# Designing a Minibinder Against an SH3b Domain-Containing Protein

The target is an SH3b domain-containing protein from Clostridiales bacterium.

Target sequence: MSEGALYEKKDEATTPTTPSTPTIGSTGDTGAGGFVDNKGGYKYTGKVINTENLNVRVTASTSAKKATTLKKGASLVIYETKISEDMAWGRCDAGWVYLYYVDLTPAGGSSAIDARVVYTDNTIIYTDNAASSVAGTYARMSVIDIYEYVGDMARTDLGWVSTGNLL

Starting binder, the first working design: MARISVAEIVQRRMRIFFDALDRLQRQLQAAARRSSGRSRARRRRIREARRRFVRQREELYELFIRYLRRELRSLGLSTDIF

Here is the predicted structure of the unmutated complex.
């Protein structure tokens, strides 16, 4: 009996599918982020999972000073992500968090239905969901937006990836 | 840099963990491919393989954390890294 849609995570998350949300210099409207460098919004909401305490550090580094700590179940917004020290990090209001402990949800205006981290090195991107030809690669620990799951393939901004590459 | 960096230790241990995940995923996918050409059975095996992958990933992550903390402690470094 299947435990549900591990590869098709959207079963529970009935994500509103909007074509796009224009992000206009709306710092007042999206003031929840406050620290976005594009002044328009945030990429994800997050919830702290699988740890009692998650450090928020001044820079994206395990050696950086701690700005604060978040508790399990805490909600946050993520304005950008980056790869640092072979790990995926997200920038929130108070600093940077290690994303393994954050359950990411695409921002409400996004047409993406999921956001996941690729863990395989040079994750192959295919031009279609039948893996007919190669379109490129994602670096290990890239955070990618997913718009659709078809079988064991996920459609992303740059093409299709096998869900076996996703954390 | 004169000191052993916490970041360098974490990176090395993290790479070992992700390499182990990659090997695990390849092994589980190879087992799922055994009935090639049989679409229904293949889909079920892929789904089962993903479920097993998630379970075993949690086990490997706990091992990674344990060895990471052991190494940090042995060097007198803080284990409060995440």
């Amino acid at each position: 009996m299947s435990e549900g849609a591990l590869y098709e995570k959207k079963d529970e998350a009935t994500t509103p599918t909007t074509p796009s949300t224009p992000t206009i210099g709306s710092t007042g409207d999206t003031g929840a982020g406050g620290f976005v460098d594009n002044k328009g919004g945030y990429k994800y909401t997050g919830k702290v999972i699988n740890t009692e305490n998650l450090n928020v550090r001044v820079t994206a580094s395990t050696s950086a000073k701690k700005a604060t700590t978040l508790k399990k179940g805490a909600s946050l917004v993520i304005y950008e992500t980056k790869i640092s020290e072979d790990m995926a990090w997200g920038r929130c209001d108070a600093g940077w968090v290690y994303l393994y402990y954050v359950d990411l949800t695409p921002a409400g205006g996004s047409s993406a239905i999921d956001a996941r981290v690729v863990y395989t090195d040079n994750t192959i991107i295919y031009t279609d969901n039948a893996a007919s030809s190669v379109a490129g690669t994602y670096a290990r620990m890239s955070v990618i937006d997913i718009y659709e799951y078809v079988g064991d393939m996920a459609r992303t901004d740059l093409g299709w990836v096998s869900t076996g590459n996703l954390l | 840099m004169a000191r052993i960096s916490v970041a360098e230790i974490v990176q090395r241990r993290m790479r070992i963990f992700f390499d182990a995940l990659d090997r695990l995923q390849r092994q589980l996918q190879a087992a799922a491919r055994r009935s090639s050409g049989r679409s229904r059975a293949r889909r079920r095996r892929i789904r089962e393989a993903r479920r097993r992958f998630v379970r075993q990933r949690e086990e490997l992550y706990e091992l990674f954390i344990r060895y990471l903390r052991r190494e940090l402690r042995s060097l007198g470094l803080s284990t409060d890294i995440f």

The structures and binding outcomes described here are all output from a prediction model; none was measured in a laboratory.

## 1. R50W, Y61H and I81V

This variant changes two helix 2 residues, R50W and Y61H, and one in the C-terminal loop, I81V. Together they are predicted to be harmful, so the working design stays as it was. Binder Arg50 lies against target Leu6 and Tyr7, while Trp50 moves to Gly164. Tyr61 hydrogen-bonds to target Tyr98 and Tyr101; His61 keeps only the bond to Tyr98. Val81 holds the same contacts as Ile81. The smaller set of contacts at position 61 may contribute, but the whole pose shifts and the three effects can't be separated.

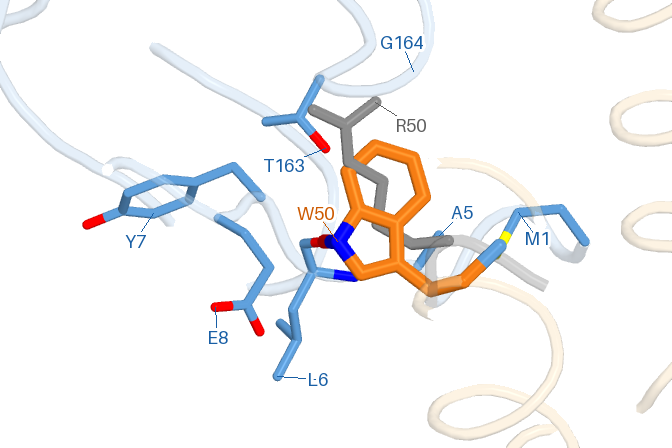
The R50W substitution, with the old side chain in gray, the new one in orange and target residues including Leu6, Tyr7 and Gly164 in blue. Only one of the repeated predictions is pictured each time, with dashes for its possible hydrogen bonds; the text goes by what most predictions agree on, which may be fewer bonds.

## 2. F17Y, L21I and F82L

Here two helix 1 residues and the last residue of the chain change: F17Y, L21I and F82L. Predicted affinity is much lower, and none of the three is kept. In the working design, Phe82 sits among target Met87, Tyr98 and Tyr101; Leu82 retains only Tyr98, along with the backbone pairing to Asn55. Ile21 still rests on Tyr119, and Tyr17 loses a contact with Tyr100 that was slight to begin with. Losing an aromatic ring beside two tyrosines is a plausible part of the cause, though the variant doesn't isolate it.

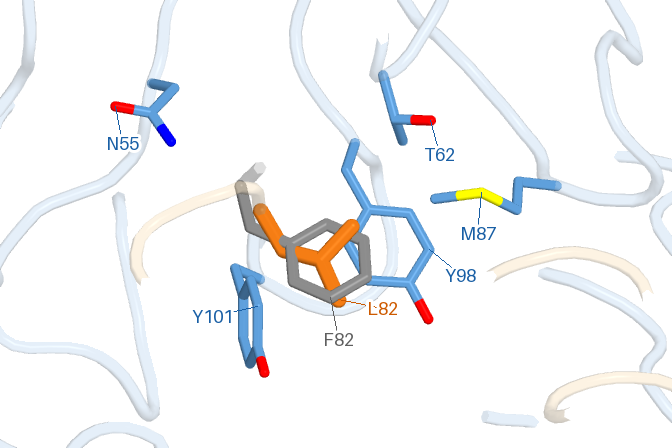
The F82L substitution beside target residues Thr62, Met87, Tyr98 and Tyr101.

## 3. R50V, Y61V and F82Y

Two helix 2 positions become valine, R50V and Y61V, and the terminal residue gains a hydroxyl, F82Y. By the score this variant is far inferior to the working design, which is left unchanged. The model finds no reliable arrangement for it, so its new contacts can't be read. What is at stake is clearer: Tyr61 supplies both ring contacts and hydrogen bonds to the target's tyrosines, and valine can offer neither an aromatic ring nor a polar group. That may matter, but Val50 and Tyr82 arrived at the same time.

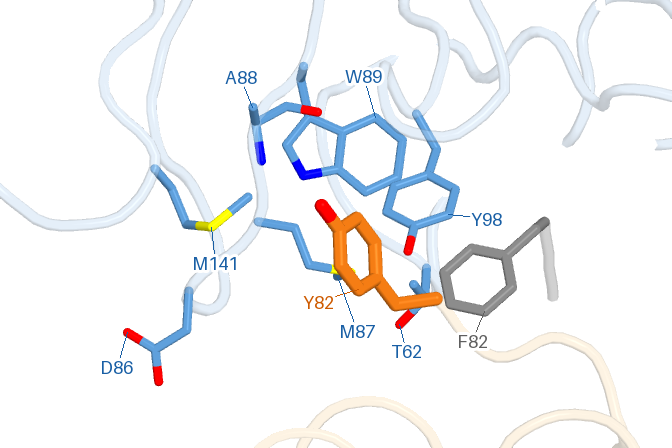
The F82Y substitution, laid onto the earlier design's pose, near target residues Met87, Trp89 and Tyr98.

## 4. L21E, D80E and F82W

This variant places a charge in helix 1 with L21E, lengthens an acidic side chain with D80E and enlarges the terminal ring with F82W. A large predicted loss follows, and all three substitutions are dropped. Again there is no trustworthy pose to inspect. In the working design, Leu21 lies on target Tyr119, and Asp80 forms a salt bridge with Lys66 and a hydrogen bond to Asn55. Putting a charged glutamate where a greasy side chain meets a tyrosine is a likely weakness, but the blame can't be assigned among the three.

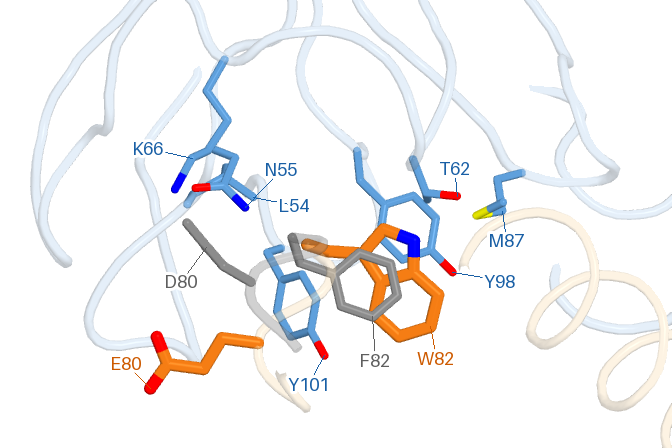
The F82W and D80E substitutions near target residues Asn55, Lys66, Met87 and Tyr98.

## 5. E58D

A single substitution in helix 2, E58D, shortens an acidic side chain while keeping its charge. It is predicted to be helpful and is carried forward into the working design. Glu58 has no lasting contact with the target, and Asp58 makes only a slight one with Tyr100. Elsewhere, Ile46 gives up its contact with target Asp152. These changes are too small to explain the gain. Because the substitution stands alone, though, the predicted benefit does belong to it.

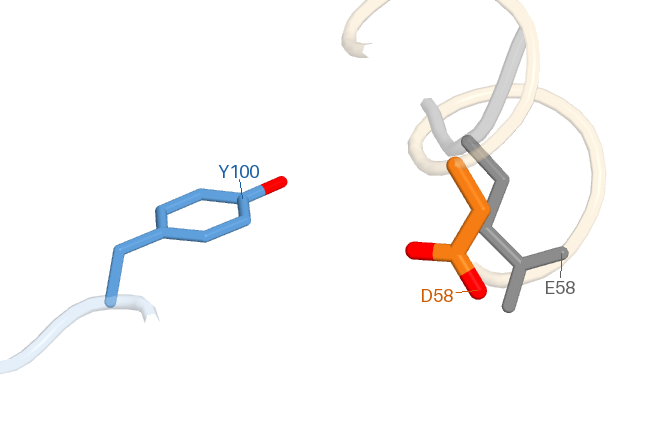
The E58D substitution beside target residue Tyr100.

## 6. F82L

F82L now appears by itself, on the design carrying Asp58. It is predicted to be harmful, and Phe82 stays. Leucine preserves the backbone pairing with target Asn55 and still touches Tyr98 and Tyr101, but it no longer reaches Thr62 or Met87. Further away, Val10 loses Met87, and Gln11 loses its hydrogen bond to Asp86. The smaller, non-aromatic side chain probably fills this mostly greasy and aromatic site less well.

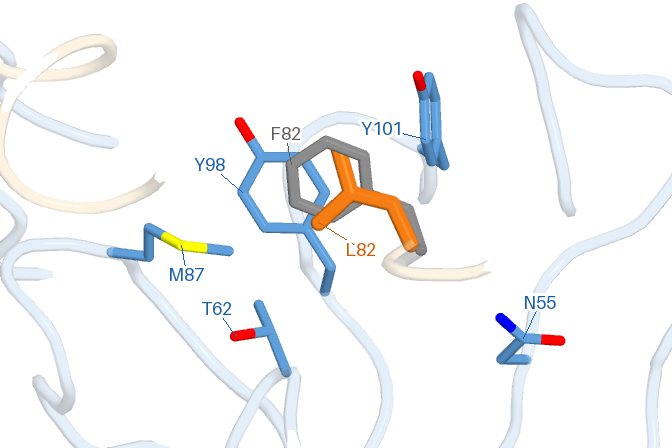
The F82L substitution on the design carrying Asp58, with target residues Thr62, Met87, Tyr98 and Tyr101.

## 7. V10S, F17S and L21A

Three greasy helix 1 residues are cut down together: V10S, F17S and L21A. The variant ranks far below the working design, and nothing is carried forward. Before the change, Val10 rests on target Thr62 and Met87, Leu21 rests on Tyr119, and Phe17 grazes Tyr100. No dependable pose emerges afterwards. Removing this much hydrophobic surface from one helix would be expected to weaken its hold, although the variant can't show which position matters most.

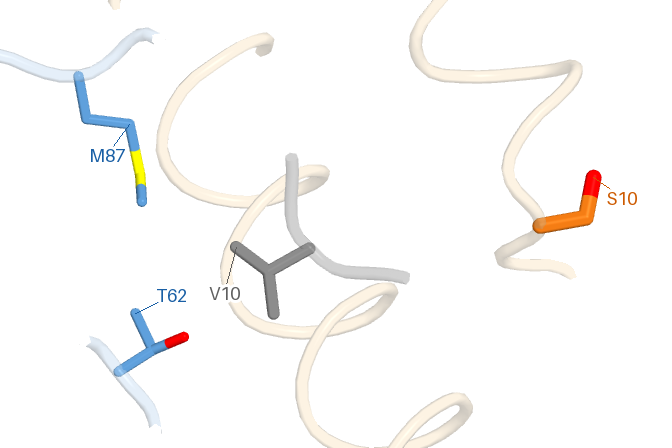
The V10S substitution, laid onto the earlier design's pose, near target residues Thr62 and Met87.

## 8. Q11I, D22H and I46M

Q11I and D22H alter helix 1, while I46M alters helix 2. Together they bring a large predicted loss, so the working design keeps its original residues. Gln11 lies against target Glu85 and Asp86 and hydrogen-bonds to Asp86, a bond that isoleucine's side chain can't make. Asp22 rests on Thr120, and Ile46 makes only marginal contact with Asp152. Losing a polar partner for the acidic pair is one possible reason, but the new pose is unreliable and the substitutions remain entangled.

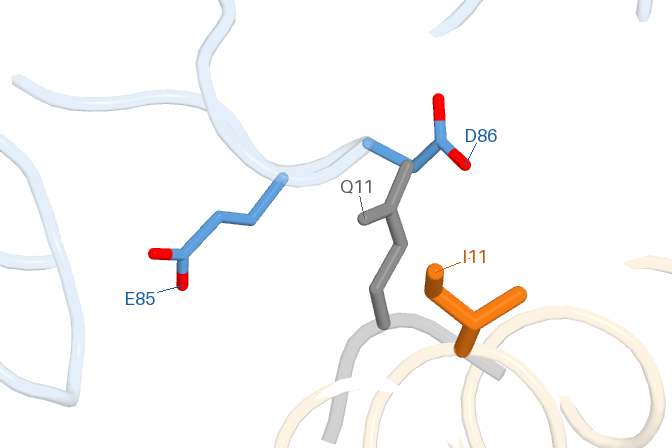
The Q11I substitution, laid onto the earlier design's pose, near target residues Glu85 and Asp86.

## 9. A7S

Near the start of helix 1, A7S adds a small hydroxyl group. The substitution is predicted to be harmless, with no clear gain, and Ala7 is retained. Both residues lie against target Glu85 and make a backbone hydrogen bond to Ser63. Serine adds a side-chain hydrogen bond to Ser63, yet the score hardly responds. The extra bond may simply be worth little here.

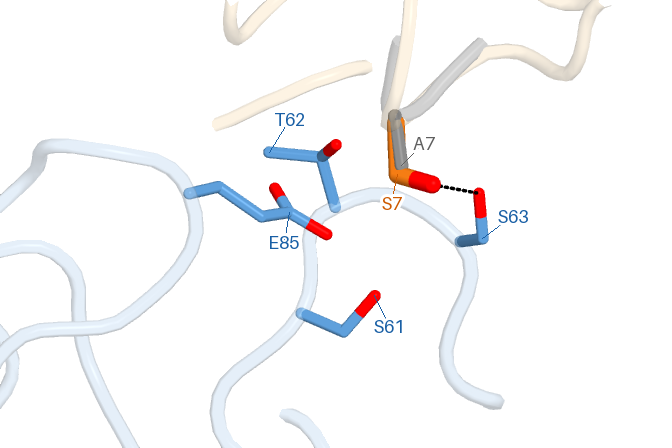
The A7S substitution near target residues Ser63 and Glu85.

## 10. R50M

R50M replaces a positive charge in helix 2 with a flexible, greasy side chain. Predicted affinity is essentially unchanged, and Arg50 remains in the working design. Its side chain hydrogen-bonds to the backbone of target Leu166 and Leu167, but it also sits near the like charge of Arg116. Met50 has no steady contact at all. Losing the bonds while escaping the repulsion could roughly balance out, though the pose also shifts and contacts change elsewhere.

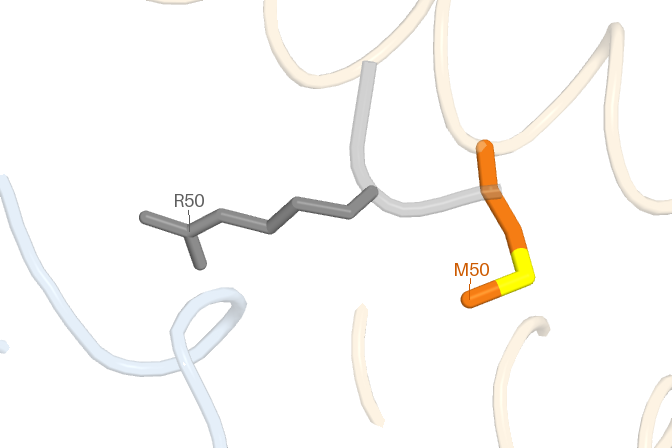
The R50M substitution, with the old binder laid onto the new pose and no target residue close enough to be drawn.

## 11. R50A, Y61F and F82I

R50A and Y61F change helix 2, and F82I changes the chain's end. The combination is predicted to be strongly harmful, and the working design stands. Phe61 still lies on target Tyr100 and Tyr101 but lacks the hydroxyl behind the hydrogen bond to Tyr101. Ile82 keeps Met87 and Tyr98 while losing Thr62, Tyr101 and the backbone pairing with Asn55. Weaker anchoring at the terminus is a reasonable suspect, without being proven by a triple change.

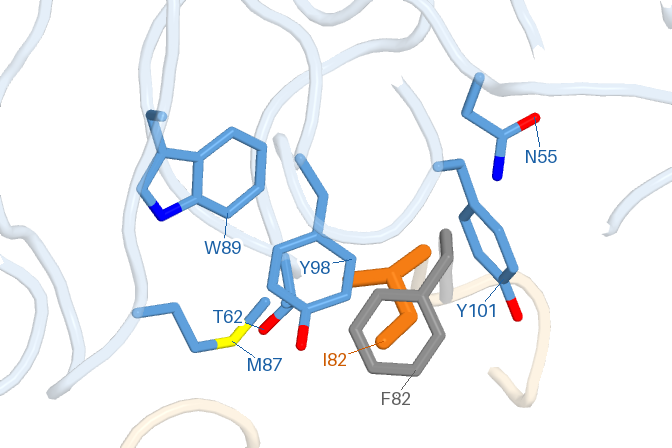
The F82I substitution near target residues Asn55, Met87, Tyr98 and Tyr101.

## 12. Q11R, R57F and Y61V

This variant combines Q11R in helix 1 with R57F and Y61V in helix 2. It is far inferior by the score, and none of its substitutions is adopted. The working design has Gln11 bonded to target Asp86, Arg57 just reaching Tyr100 and Leu167, and Tyr61 against Tyr100 and Tyr101. Arginine should suit the acidic Glu85 and Asp86 on charge alone, so the loss may lie elsewhere, perhaps in the missing ring at position 61. With no reliable pose, that stays a guess.

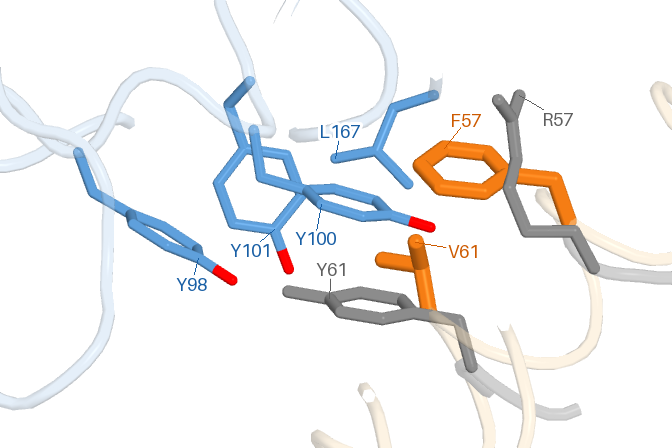
The Y61V and R57F substitutions, laid onto the earlier design's pose, near target residues Tyr98, Tyr100, Tyr101 and Leu167.

## 13. R43D, V54R and Y61H

All three substitutions fall in helix 2: R43D, V54R and Y61H. The variant is superior by the score, so all three join Asp58 in the working design. Asp43 only grazes target Gly151. Arg54 gains a contact with Glu8, whose opposite charge suits it, though Arg116 is also close. His61 stays against Tyr100 and Tyr101, adds Tyr98 and hydrogen-bonds to it. The pose shifts too, and Arg57 now hydrogen-bonds to Tyr100. The added polar and aromatic contacts fit the predicted gain, but the credit is shared.

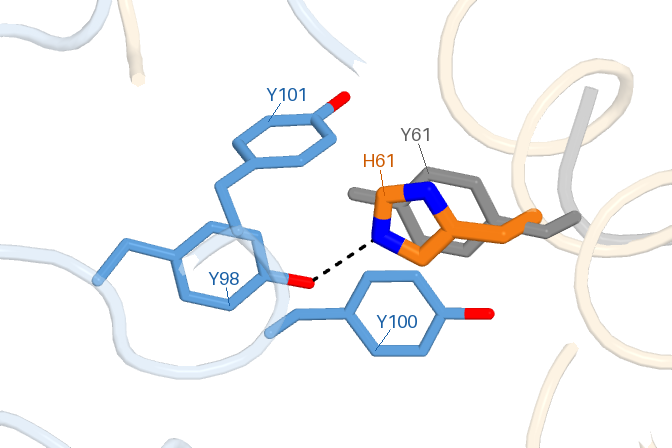
The Y61H substitution near target residues Tyr98, Tyr100 and Tyr101.

## 14. Q25L

Q25L swaps a polar helix 1 side chain for a greasy one of similar size. It is predicted to be harmful, and Gln25 stays. The local contacts don't explain this: Leu25 keeps target Gly164 and adds Tyr119. Elsewhere, Asp22 gains a salt bridge with Arg140, while Ala7 loses Glu85 and Asp58 loses a hydrogen bond to Asn50. Those distant losses may outweigh the gains.

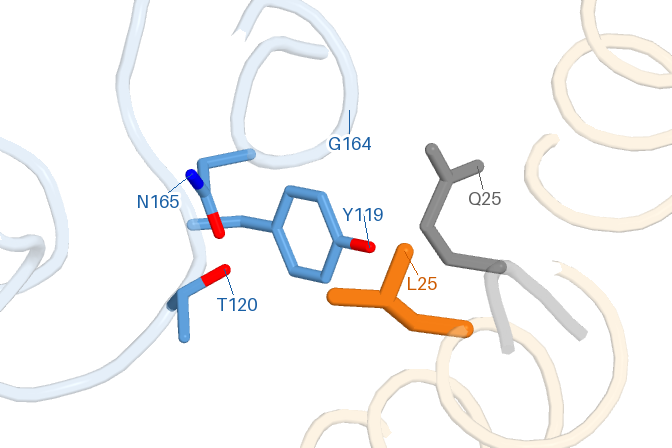
The Q25L substitution near target residues Tyr119, Thr120 and Gly164.

## 15. Q11M

With Q11M, a polar helix 1 residue becomes greasy but stays long and flexible. The score barely moves, and Gln11 is kept. Methionine gives up the hydrogen bond to target Asp86 but lies against both Glu85 and Asp86. That broader contact may compensate for the lost bond.

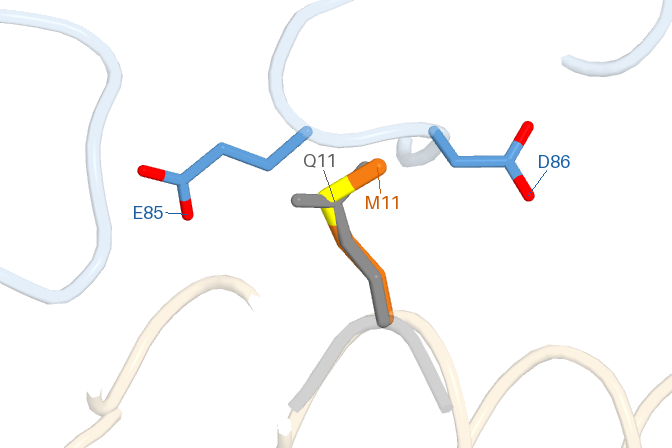
The Q11M substitution near target residues Glu85 and Asp86.

## 16. A7S

A7S returns, now on the design with the four accepted substitutions. Once more it is predicted to be harmless, and Ala7 remains. Ser7 hydrogen-bonds to target Glu85, where alanine only rests against it, but Gln11 loses its bond to Asp86. One polar contact seems to be traded for another.

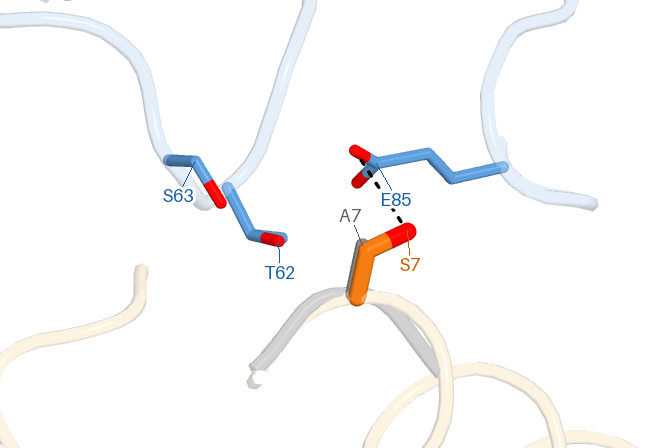
The A7S substitution on the later working design, near target residues Ser63 and Glu85.

## 17. R50S, R54Y and F82I

R50S and R54Y alter helix 2, and F82I alters the terminus. The result is a predicted tie, so the working design is unchanged. Tyr54 gains contacts with target Tyr7, Lys9 and Leu167 and a hydrogen bond to Arg116, and Ser50 bonds to the backbone of Glu8. Against that, Ile82 keeps its pairing with Asn55 but loses Thr62 and Met87. The new contacts in helix 2 may offset the weaker terminus.

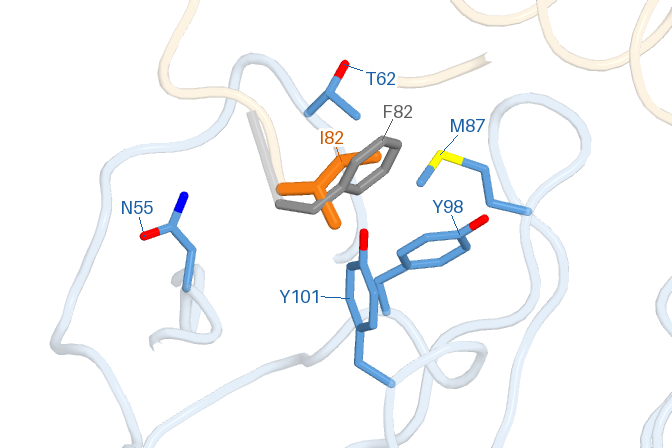
The F82I substitution on the later working design, near target residues Asn55, Met87, Tyr98 and Tyr101.

## The final design

The best design overall is the one reached with R43D, V54R and Y61H on top of E58D. Its predicted affinity is far higher than the starting binder's.

Final sequence: MARISVAEIVQRRMRIFFDALDRLQRQLQAAARRSSGRSRARDRRIREARRRFRRQRDELHELFIRYLRRELRSLGLSTDIF

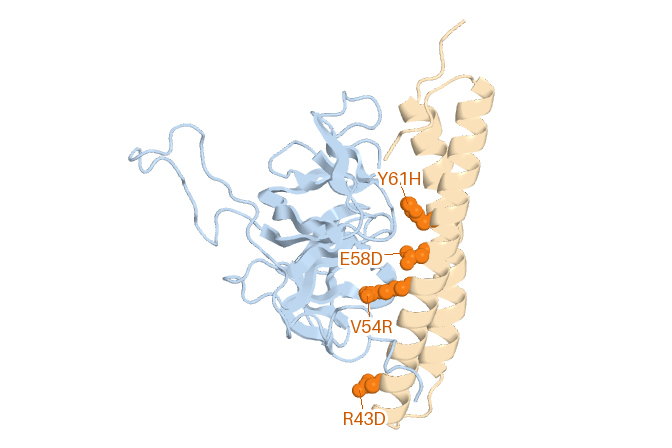
The whole final complex, with the target in pale blue, the binder in pale orange and the side chains that differ from the start as orange spheres.

## What this target wants from a binder

The predictions favor an aromatic end to the chain. Phe82 meets target Thr62, Met87, Tyr98 and Tyr101, and leucine alone is harmful there. Isoleucine appears in one heavy loss and one tie, so it isn't ruled out. Nearby, position 61 favors a ring that can also hydrogen-bond to the target's tyrosines. Histidine appears in both a losing and a winning combination, while both valine variants fare badly, always with other changes.

Aspartate at position 58 is the clearest single gain. In the final model it hydrogen-bonds to target Asn50 and Tyr100. Arg54, near Glu8, belongs to a successful combination, but its own share is unknown. Asp80 suits Lys66 on charge; its one replacement, glutamate, came within a failing trio.

Along helix 1, greasy residues at positions 10 and 21 meet Met87 and Tyr119. Every variant that changes them does much worse, though never in isolation, so keeping them is the cautious choice. Gln25 is better left polar. Positions 7 and 11 are more forgiving: serine at 7 and methionine at 11 are harmless alone. Position 50 also tolerates methionine.

What to avoid, then, is shrinking Phe82 to leucine, making position 25 greasy or stripping several hydrophobic contacts at once. An added hydrogen bond is no guarantee of a better score, as serine at position 7 shows twice.